# Side-chain replacements in an antibody Fv against a FAS1 domain-containing protein

The target, a FAS1 domain-containing protein, has the sequence: MADIVDTAVNAGSFSTLVAAVKAAGLVDTLKGTGPFTVFAPTDEAFAKLPKGTVDALLQDIPKLKKILTYHVVSGKVMAADVVKLKSAKTVEGEDVKIDASNGVKINNATVTTPDVAADNGVIHIIDTVLIPA

The starting antibody Fv is: VH: QVQLVQSGAEVKKPGASVKVSCKASGYTFTGYHINWVRQATGQGLEWMGWISPLTGVTGYAQKFQGRVTMTRNTSISTAYMELSSLRSEDTAVYYCARPHLPVTAIGFAYWGQGTTVTVSS VL: QSVLTQPPSVSAAPGQKVTISCSGSSSNIARYLVSWYQQLPGTAPKLLIYDNNKRPSGIPDRFSGSKSGTSATLGITGLQTGDEADYYCGTFDSDDILAVVFGGGTKLTVL

Structure prediction before any mutation:
Amino acid sequence: MADIVDTAVNAGSFSTLVAAVKAAGLVDTLKGTGPFTVFAPTDEAFAKLPKGTVDALLQDIPKLKKILTYHVVSGKVMAADVVKLKSAKTVEGEDVKIDASNGVKINNATVTTPDVAADNGVIHIIDTVLIPA
Amino acid sequence: QVQLVQSGAEVKKPGASVKVSCKASGYTFTGYHINWVRQATGQGLEWMGWISPLTGVTGYAQKFQGRVTMTRNTSISTAYMELSSLRSEDTAVYYCARPHLPVTAIGFAYWGQGTTVTVSS
Amino acid sequence: QSVLTQPPSVSAAPGQKVTISCSGSSSNIARYLVSWYQQLPGTAPKLLIYDNNKRPSGIPDRFSGSKSGTSATLGITGLQTGDEADYYCGTFDSDDILAVVFGGGTKLTVL
Repeated sequence: MADIVDTAVNAGSFSTLVAAVKAAGLVDTLKGTGPFTVFAPTDEAFAKLPKGTVDALLQDIPKLKKILTYHVVSGKVMAADVVKLKSAKTVEGEDVKIDASNGVKINNATVTTPDVAADNGVIHIIDTVLIPA
Repeated sequence: QVQLVQSGAEVKKPGASVKVSCKASGYTFTGYHINWVRQATGQGLEWMGWISPLTGVTGYAQKFQGRVTMTRNTSISTAYMELSSLRSEDTAVYYCARPHLPVTAIGFAYWGQGTTVTVSS
Repeated sequence: QSVLTQPPSVSAAPGQKVTISCSGSSSNIARYLVSWYQQLPGTAPKLLIYDNNKRPSGIPDRFSGSKSGTSATLGITGLQTGDEADYYCGTFDSDDILAVVFGGGTKLTVL
């Protein structure tokens, strides 16, 4: 079983996320002991951002780190536990809002595939990039 | 039917640059990465990097960092690889390749025909 | 040069079975999915196996893949003269995240 970064690499749908994590210097952090819960946007989720946004973020590392750590919650929070919450504090420091009334939404993002296992945590695949306020 | 058609052979002098094109057809160009792999005569395969046509994001092998630039033009479904400061050891066949599954970064099911680049004085 | 080690050559008679090894490490084969490629002389590589042991459509089941620990193996049964080619393994390597590494290649001769 692979860590969160290895799992994202093997899945193939997260190349933008992994490249962003690498650019932000967060690879070793996410390969750490954890446990971590990661809301992982797909490459299609990144493509929904306004044209040029990904390029701009890759050139603004402090902002990139802020956005990436907003996708991370400390601890291993499985979908069964996520649905019991109305919010969760991210590693960035701001909360995400959780709405489990019709599927599971994290802010405006829909969880499309929950509970993807990794050695040091869990990945929930989302269809939209989470942006802190 | 998926096709990757590359530009023709190039002969270059040391210190020059080369830009190889890879025109895709038969699938949704933005749905899959394009990888670049080279092979010197009688040698093995050497991965150079990838580009996402969807986002434009790239990842380069450390060996080529600073010398390689990968781009794409989604309106004509074409990816490009440019290698600068050419040396004789850059003489090789250069391939573009596409993964088997959408956005999969490995498992290259479709390959261009190859572009021979010769670097000689 | 090659992070992944393959024997330089193997040979067998038509109808026989061969295996081709690909030895790596905890930074590559142990962590990531392995693919195998066939390269006939003067042609581009052809994908034989992806995701350790899966065949793309059109690849006969006499080609098989497996992985154990830090090593991967390509199996070919019922050898045909048309199988004479170079064979490469490939995977990711954690020393340069998202980087692809290939084995040095194995020349298969069918005698």

Binder residues carry H: for the heavy chain or L: for the light chain, and target residues have no prefix. Numbering is sequential along each chain. Every structure and binding outcome here comes from prediction, not measurement.

The site is mostly helical. The light chain meets a hydrophobic patch of Val5, Val9, Val18 and Val27, bordered by Asp3, Asp6, Asn10 and Lys22. The heavy chain covers the Gly12–Ser13 loop and Ser15, and reaches Asp43 and Ala47.

## Isoleucine in place of H:Ala105, valine in place of L:Phe92

In the starting design, H:Ala105 of CDR-H3 grazes Gly12, and L:Phe92 of CDR-L3 rests against Val9. With isoleucine and valine there, respectively, predicted affinity falls sharply. No reliable pose emerges, and neither replacement can be blamed alone.

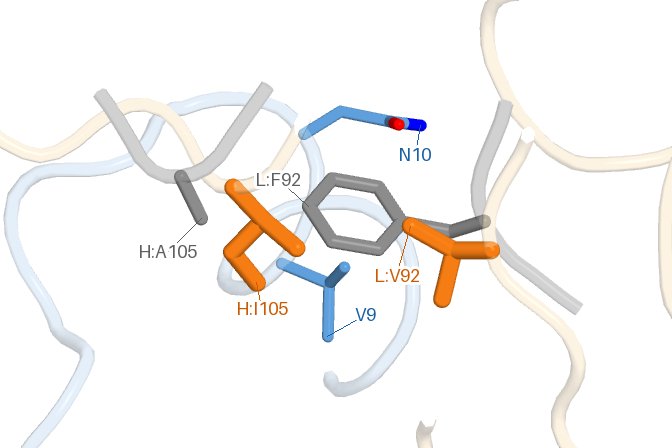
Isoleucine in place of H:Ala105 and valine in place of L:Phe92 near Val9 and Asn10, with old side chains gray, new ones orange and target residues blue. Throughout, dashed lines are the polar contacts of just the one model drawn; the text goes by what most predictions agree on, which may be fewer bonds.

## Asparagine in place of H:Ser52, arginine in place of H:Thr104

H:Ser52 in CDR-H2 has no consistent target partner, while H:Thr104 in CDR-H3 brushes Gly12. The candidate with asparagine and arginine outperforms the start in silico and becomes the best design so far.

H:Asn52 hydrogen-bonds to Ser15 and Asp43, and H:Arg104 to the backbone of Asn10. H:Thr55 and H:Val57 also engage Thr16. The longer polar side chains probably reach partners that the short ones cannot, though their contributions are not separated.

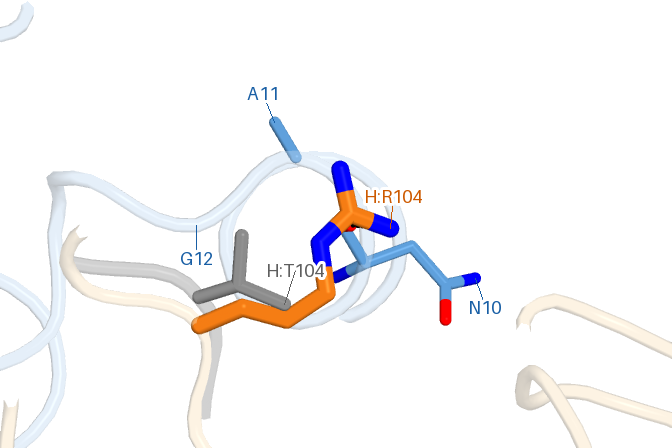
Arginine in place of H:Thr104, beside Asn10, Ala11 and Gly12.

## Isoleucine in place of L:Leu98

L:Leu98 in CDR-L3 nestles among Val9, Ser15, Val18 and Ala19. Its isomer isoleucine is predicted to diminish binding greatly, and the complex cannot be modelled with confidence. Size and hydrophobicity hardly change, so the fit probably depends on where the side chain branches.

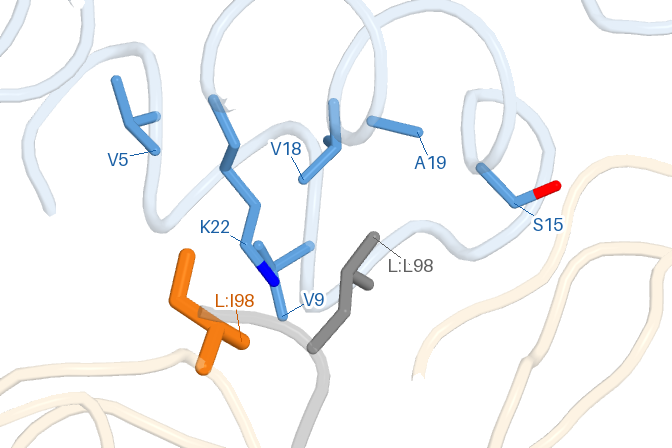
Isoleucine in place of L:Leu98, among Val9, Ser15, Val18 and Ala19.

## Aspartate in place of H:Arg104, serine in place of L:Phe92

Aspartate replaces the arginine that bonds to the Asn10 backbone, and serine replaces the ring lying on Val9. This candidate underperforms badly in silico and has no dependable pose. Aspartate cannot donate a hydrogen bond as arginine does, and serine offers little nonpolar surface, so either loss could matter.

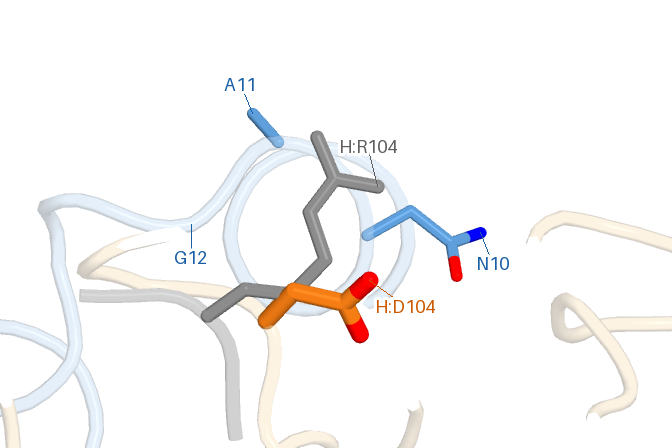
Aspartate in place of H:Arg104, laid onto the earlier design's pose near Asn10, Ala11 and Gly12.

## Isoleucine in place of H:Val103

H:Val103 in CDR-H3 lies against Ser13, and their backbones share a hydrogen bond. Isoleucine adds one carbon, and predicted affinity falls steeply. The backbone bond shifts to Gly12, and H:Thr55 loses its packing against Thr16. Extra bulk here may push the heavy chain out of register.

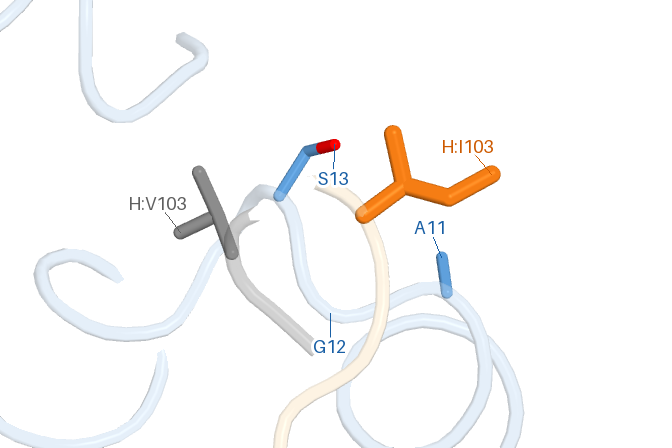
Isoleucine in place of H:Val103 near Ala11, Gly12 and Ser13, with the old binder laid onto the new pose.

## Tryptophan in place of L:Leu98

This candidate puts a large indole where leucine contacts Val9, Ser15, Val18 and Ala19. It underperforms by a wide margin in silico, with no convincing placement on the target. The likely lesson is that this spot selects for shape as well as hydrophobicity.

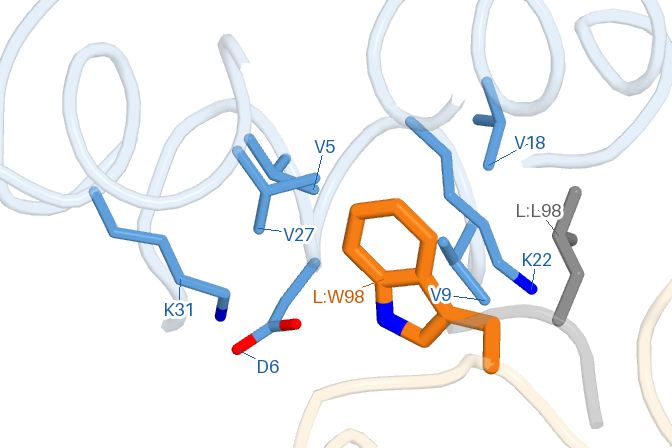
Tryptophan in place of L:Leu98, near Val5, Val9, Val18 and Val27.

## Threonine in place of H:Asn52, valine in place of L:Leu33

H:Asn52 bridges Ser15 and Asp43, while L:Leu33 in CDR-L1 leans on Asn10 and makes a backbone hydrogen bond to it. Together, threonine and valine are predicted to diminish binding.

H:Thr52 only skims Ser15, Thr16 and Asp43, and L:Val33 keeps the backbone bond without the packing. H:Thr55 also loses packing against Thr16, although L:Ile97 gains Val18. Both new side chains may be too short for their predecessors' roles.

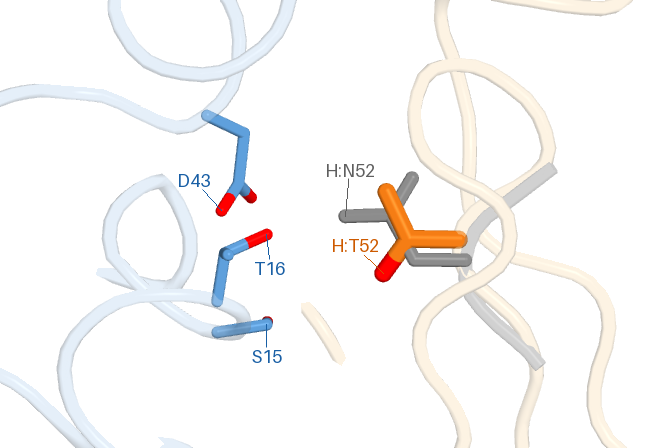
Threonine in place of H:Asn52, beside Ser15, Thr16 and Asp43.

## Lysine in place of L:Arg31, leucine in place of L:Ile97

L:Arg31 in CDR-L1 forms salt bridges with Asp3 and Asp6, and L:Ile97 in CDR-L3 covers Val5 and Val27. With lysine and leucine, predicted affinity falls markedly.

L:Lys31 retains the bridge to Asp6 but not Asp3, and L:Leu33 loses its packing against Asn10. L:Leu97 keeps both valines and adds Val18. This points toward the loss of arginine's broad guanidinium group, without isolating it.

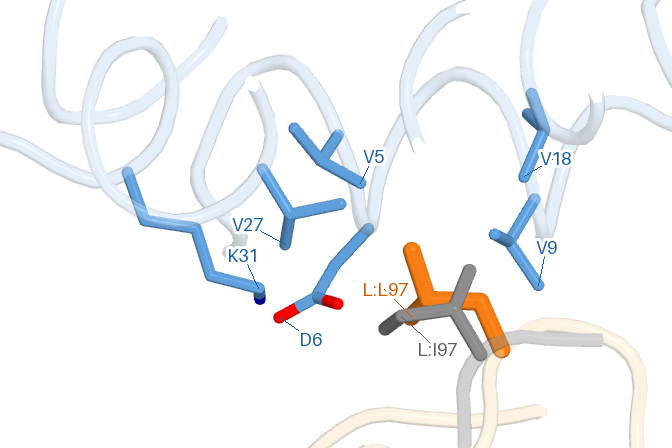
Leucine in place of L:Ile97, near Val5, Val18 and Val27.

## Glycine in place of H:Val103, leucine in place of L:Phe92

Glycine removes the side chain that meets Ser13, and leucine replaces the ring against Val9. The pair is predicted to boost binding, and both are carried forward.

H:Gly103 preserves the backbone bond to Ser13, while L:Leu92 touches Val9 only lightly. L:Ile97 gains Val18, and L:Leu33 loses its contacts with Asn10. The contacts do not readily explain the gain, though glycine may let CDR-H3 settle with less strain.

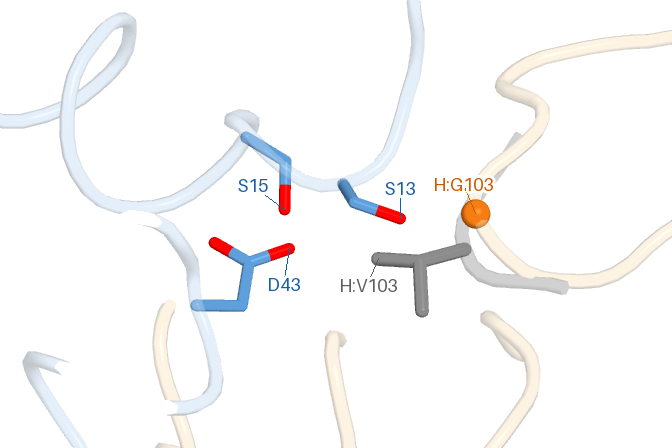
Glycine in place of H:Val103, near Ser13, Ser15 and Asp43.

## Tyrosine in place of H:Leu54, threonine in place of L:Leu98

H:Leu54 in CDR-H2 lies along Asp43, Glu44 and Ala47, and L:Leu98 now contacts Val9, Ser15 and Val18. With tyrosine and threonine, the candidate strongly underperforms the best design so far in silico, and its pose is uncertain. Losing leucine's shape at L:98 could suffice, but the tyrosine may contribute.

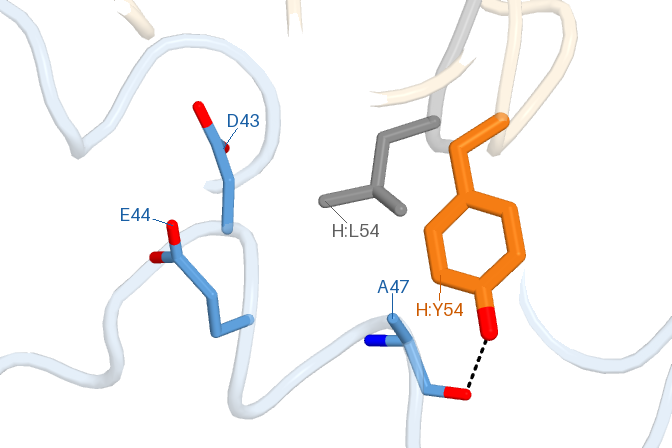
Tyrosine in place of H:Leu54, beside Asp43, Glu44 and Ala47.

## Tyrosine in place of L:Arg31

L:Arg31 pairs with Asp3 and Asp6 but also sits near the like-charged Lys31. Predicted affinity falls when tyrosine replaces it. The backbone bond to Asn10 survives while the salt bridges disappear, suggesting that attraction to the aspartates outweighs repulsion from Lys31.

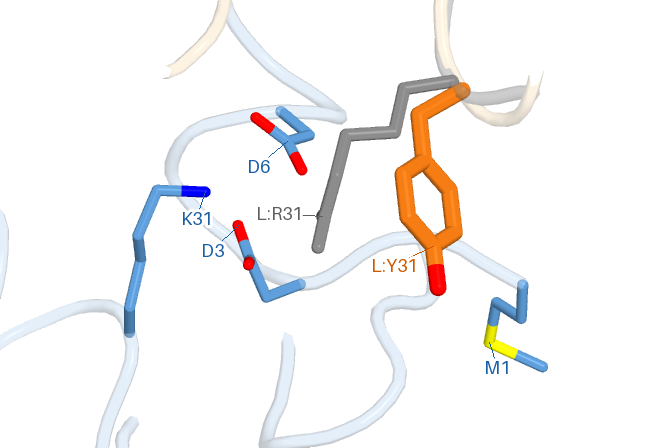
Tyrosine in place of L:Arg31, near Asp3, Asp6 and Lys31.

## Proline in place of H:His33, serine in place of L:Asp96

H:His33 in CDR-H1 hydrogen-bonds to Ser15, and L:Asp96 in CDR-L3 forms a salt bridge with Lys22. Proline and serine together are predicted to diminish binding severely, leaving no trustworthy pose. Neither can reproduce the old interaction, and proline may also distort the backbone.

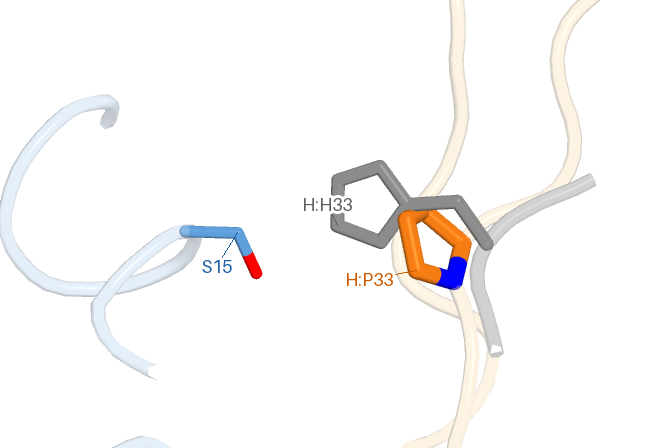
Proline in place of H:His33, beside Ser15.

## Phenylalanine in place of L:Leu92, tryptophan in place of L:Ile97

Phenylalanine returns where leucine grazes Val9, and tryptophan replaces the isoleucine resting on Val18 and Val27. Predicted affinity falls a long way, and no clear binding mode emerges. Since earlier designs accommodate L:Phe92, crowding by tryptophan is the likelier cause.

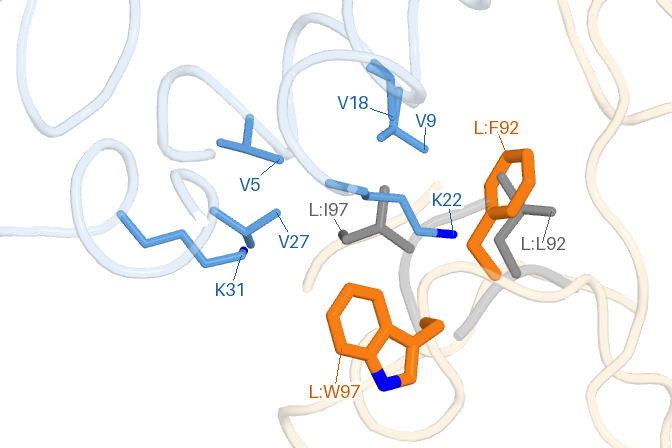
Tryptophan in place of L:Ile97 and phenylalanine in place of L:Leu92, near Val9, Val18 and Val27.

## Isoleucine in place of H:Ala105

In the best design so far, H:Ala105 makes no lasting target contact. With isoleucine, predicted affinity rises, and the replacement is kept.

H:Ile105 itself only brushes Ser15. However, H:His33 now presses against Ser15, which L:Leu98 leaves, and L:Ile97 trades Val27 for Val9 and Lys22. The benefit therefore seems indirect. The first candidate's poor result with this same isoleucine may reflect the accompanying L:Val92 or the different neighbouring residues.

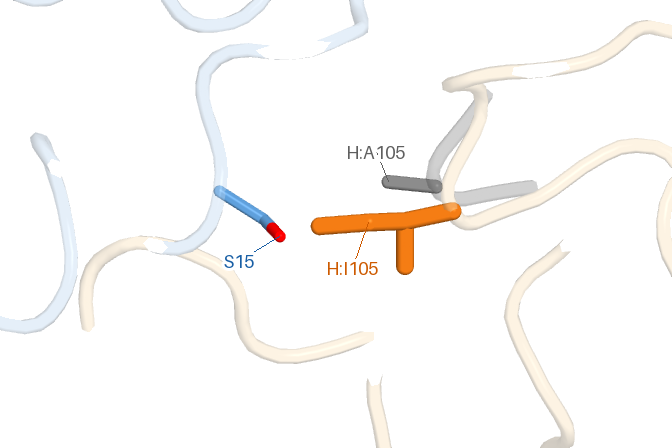
Isoleucine in place of H:Ala105, beside Ser15.

## Asparagine in place of H:Val57, glutamate in place of L:Tyr32

H:Val57 in CDR-H2 rests on Thr16. L:Tyr32 in CDR-L1 hydrogen-bonds to Asp6 and lies over Asp6 and Val9. The candidate with asparagine and glutamate underperforms heavily in silico and cannot be placed reliably. Glutamate probably repels Asp6, and both replacements sacrifice nonpolar surface.

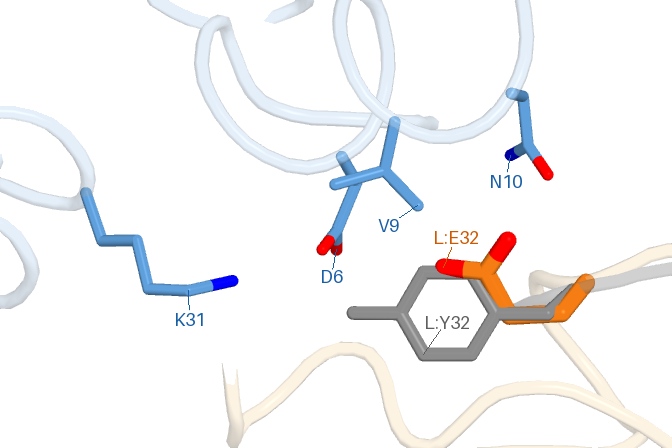
Glutamate in place of L:Tyr32, laid onto the earlier design's pose near Asp6, Val9, Asn10 and Lys31.

## The final design and the target's preferences

The best design overall carries H:Asn52, H:Gly103, H:Arg104, H:Ile105 and L:Leu92. It far outperforms the start in silico, with a confidently predicted interface.

Its sequence is: VH: QVQLVQSGAEVKKPGASVKVSCKASGYTFTGYHINWVRQATGQGLEWMGWINPLTGVTGYAQKFQGRVTMTRNTSISTAYMELSSLRSEDTAVYYCARPHLPGRIIGFAYWGQGTTVTVSS VL: QSVLTQPPSVSAAPGQKVTISCSGSSSNIARYLVSWYQQLPGTAPKLLIYDNNKRPSGIPDRFSGSKSGTSATLGITGLQTGDEADYYCGTLDSDDILAVVFGGGTKLTVL

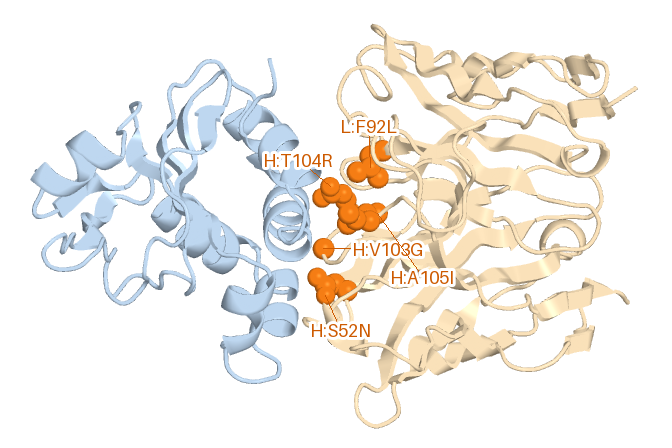
The whole final complex, with the target pale blue, the binder pale orange and side chains that differ from the start as orange spheres.

On the light chain, the predictions favor medium-sized aliphatic residues against the valine patch, particularly L:Leu98 alongside L:Ile97. Around them, they favor complementary polar groups: L:Arg31 for Asp3 and Asp6, L:Tyr32 for Asp6, and L:Asp96 for Lys22.

On the heavy chain, the favored design has H:His33 and H:Asn52 hydrogen-bonding to Ser15, with the asparagine also reaching Asp43. H:Thr55 and H:Val57 cover Thr16, H:Leu54 lies along the Asp43–Ala47 stretch, and the small H:Gly103 pairs with the Ser13 backbone. H:Ile105 appears to support this arrangement. Many of these positions vary only in paired replacements, so their individual weights remain uncertain.

The predictions most clearly disfavor altered branching or added bulk at L:98, enlarging H:103 to isoleucine, and giving up the salt bridges of L:Arg31.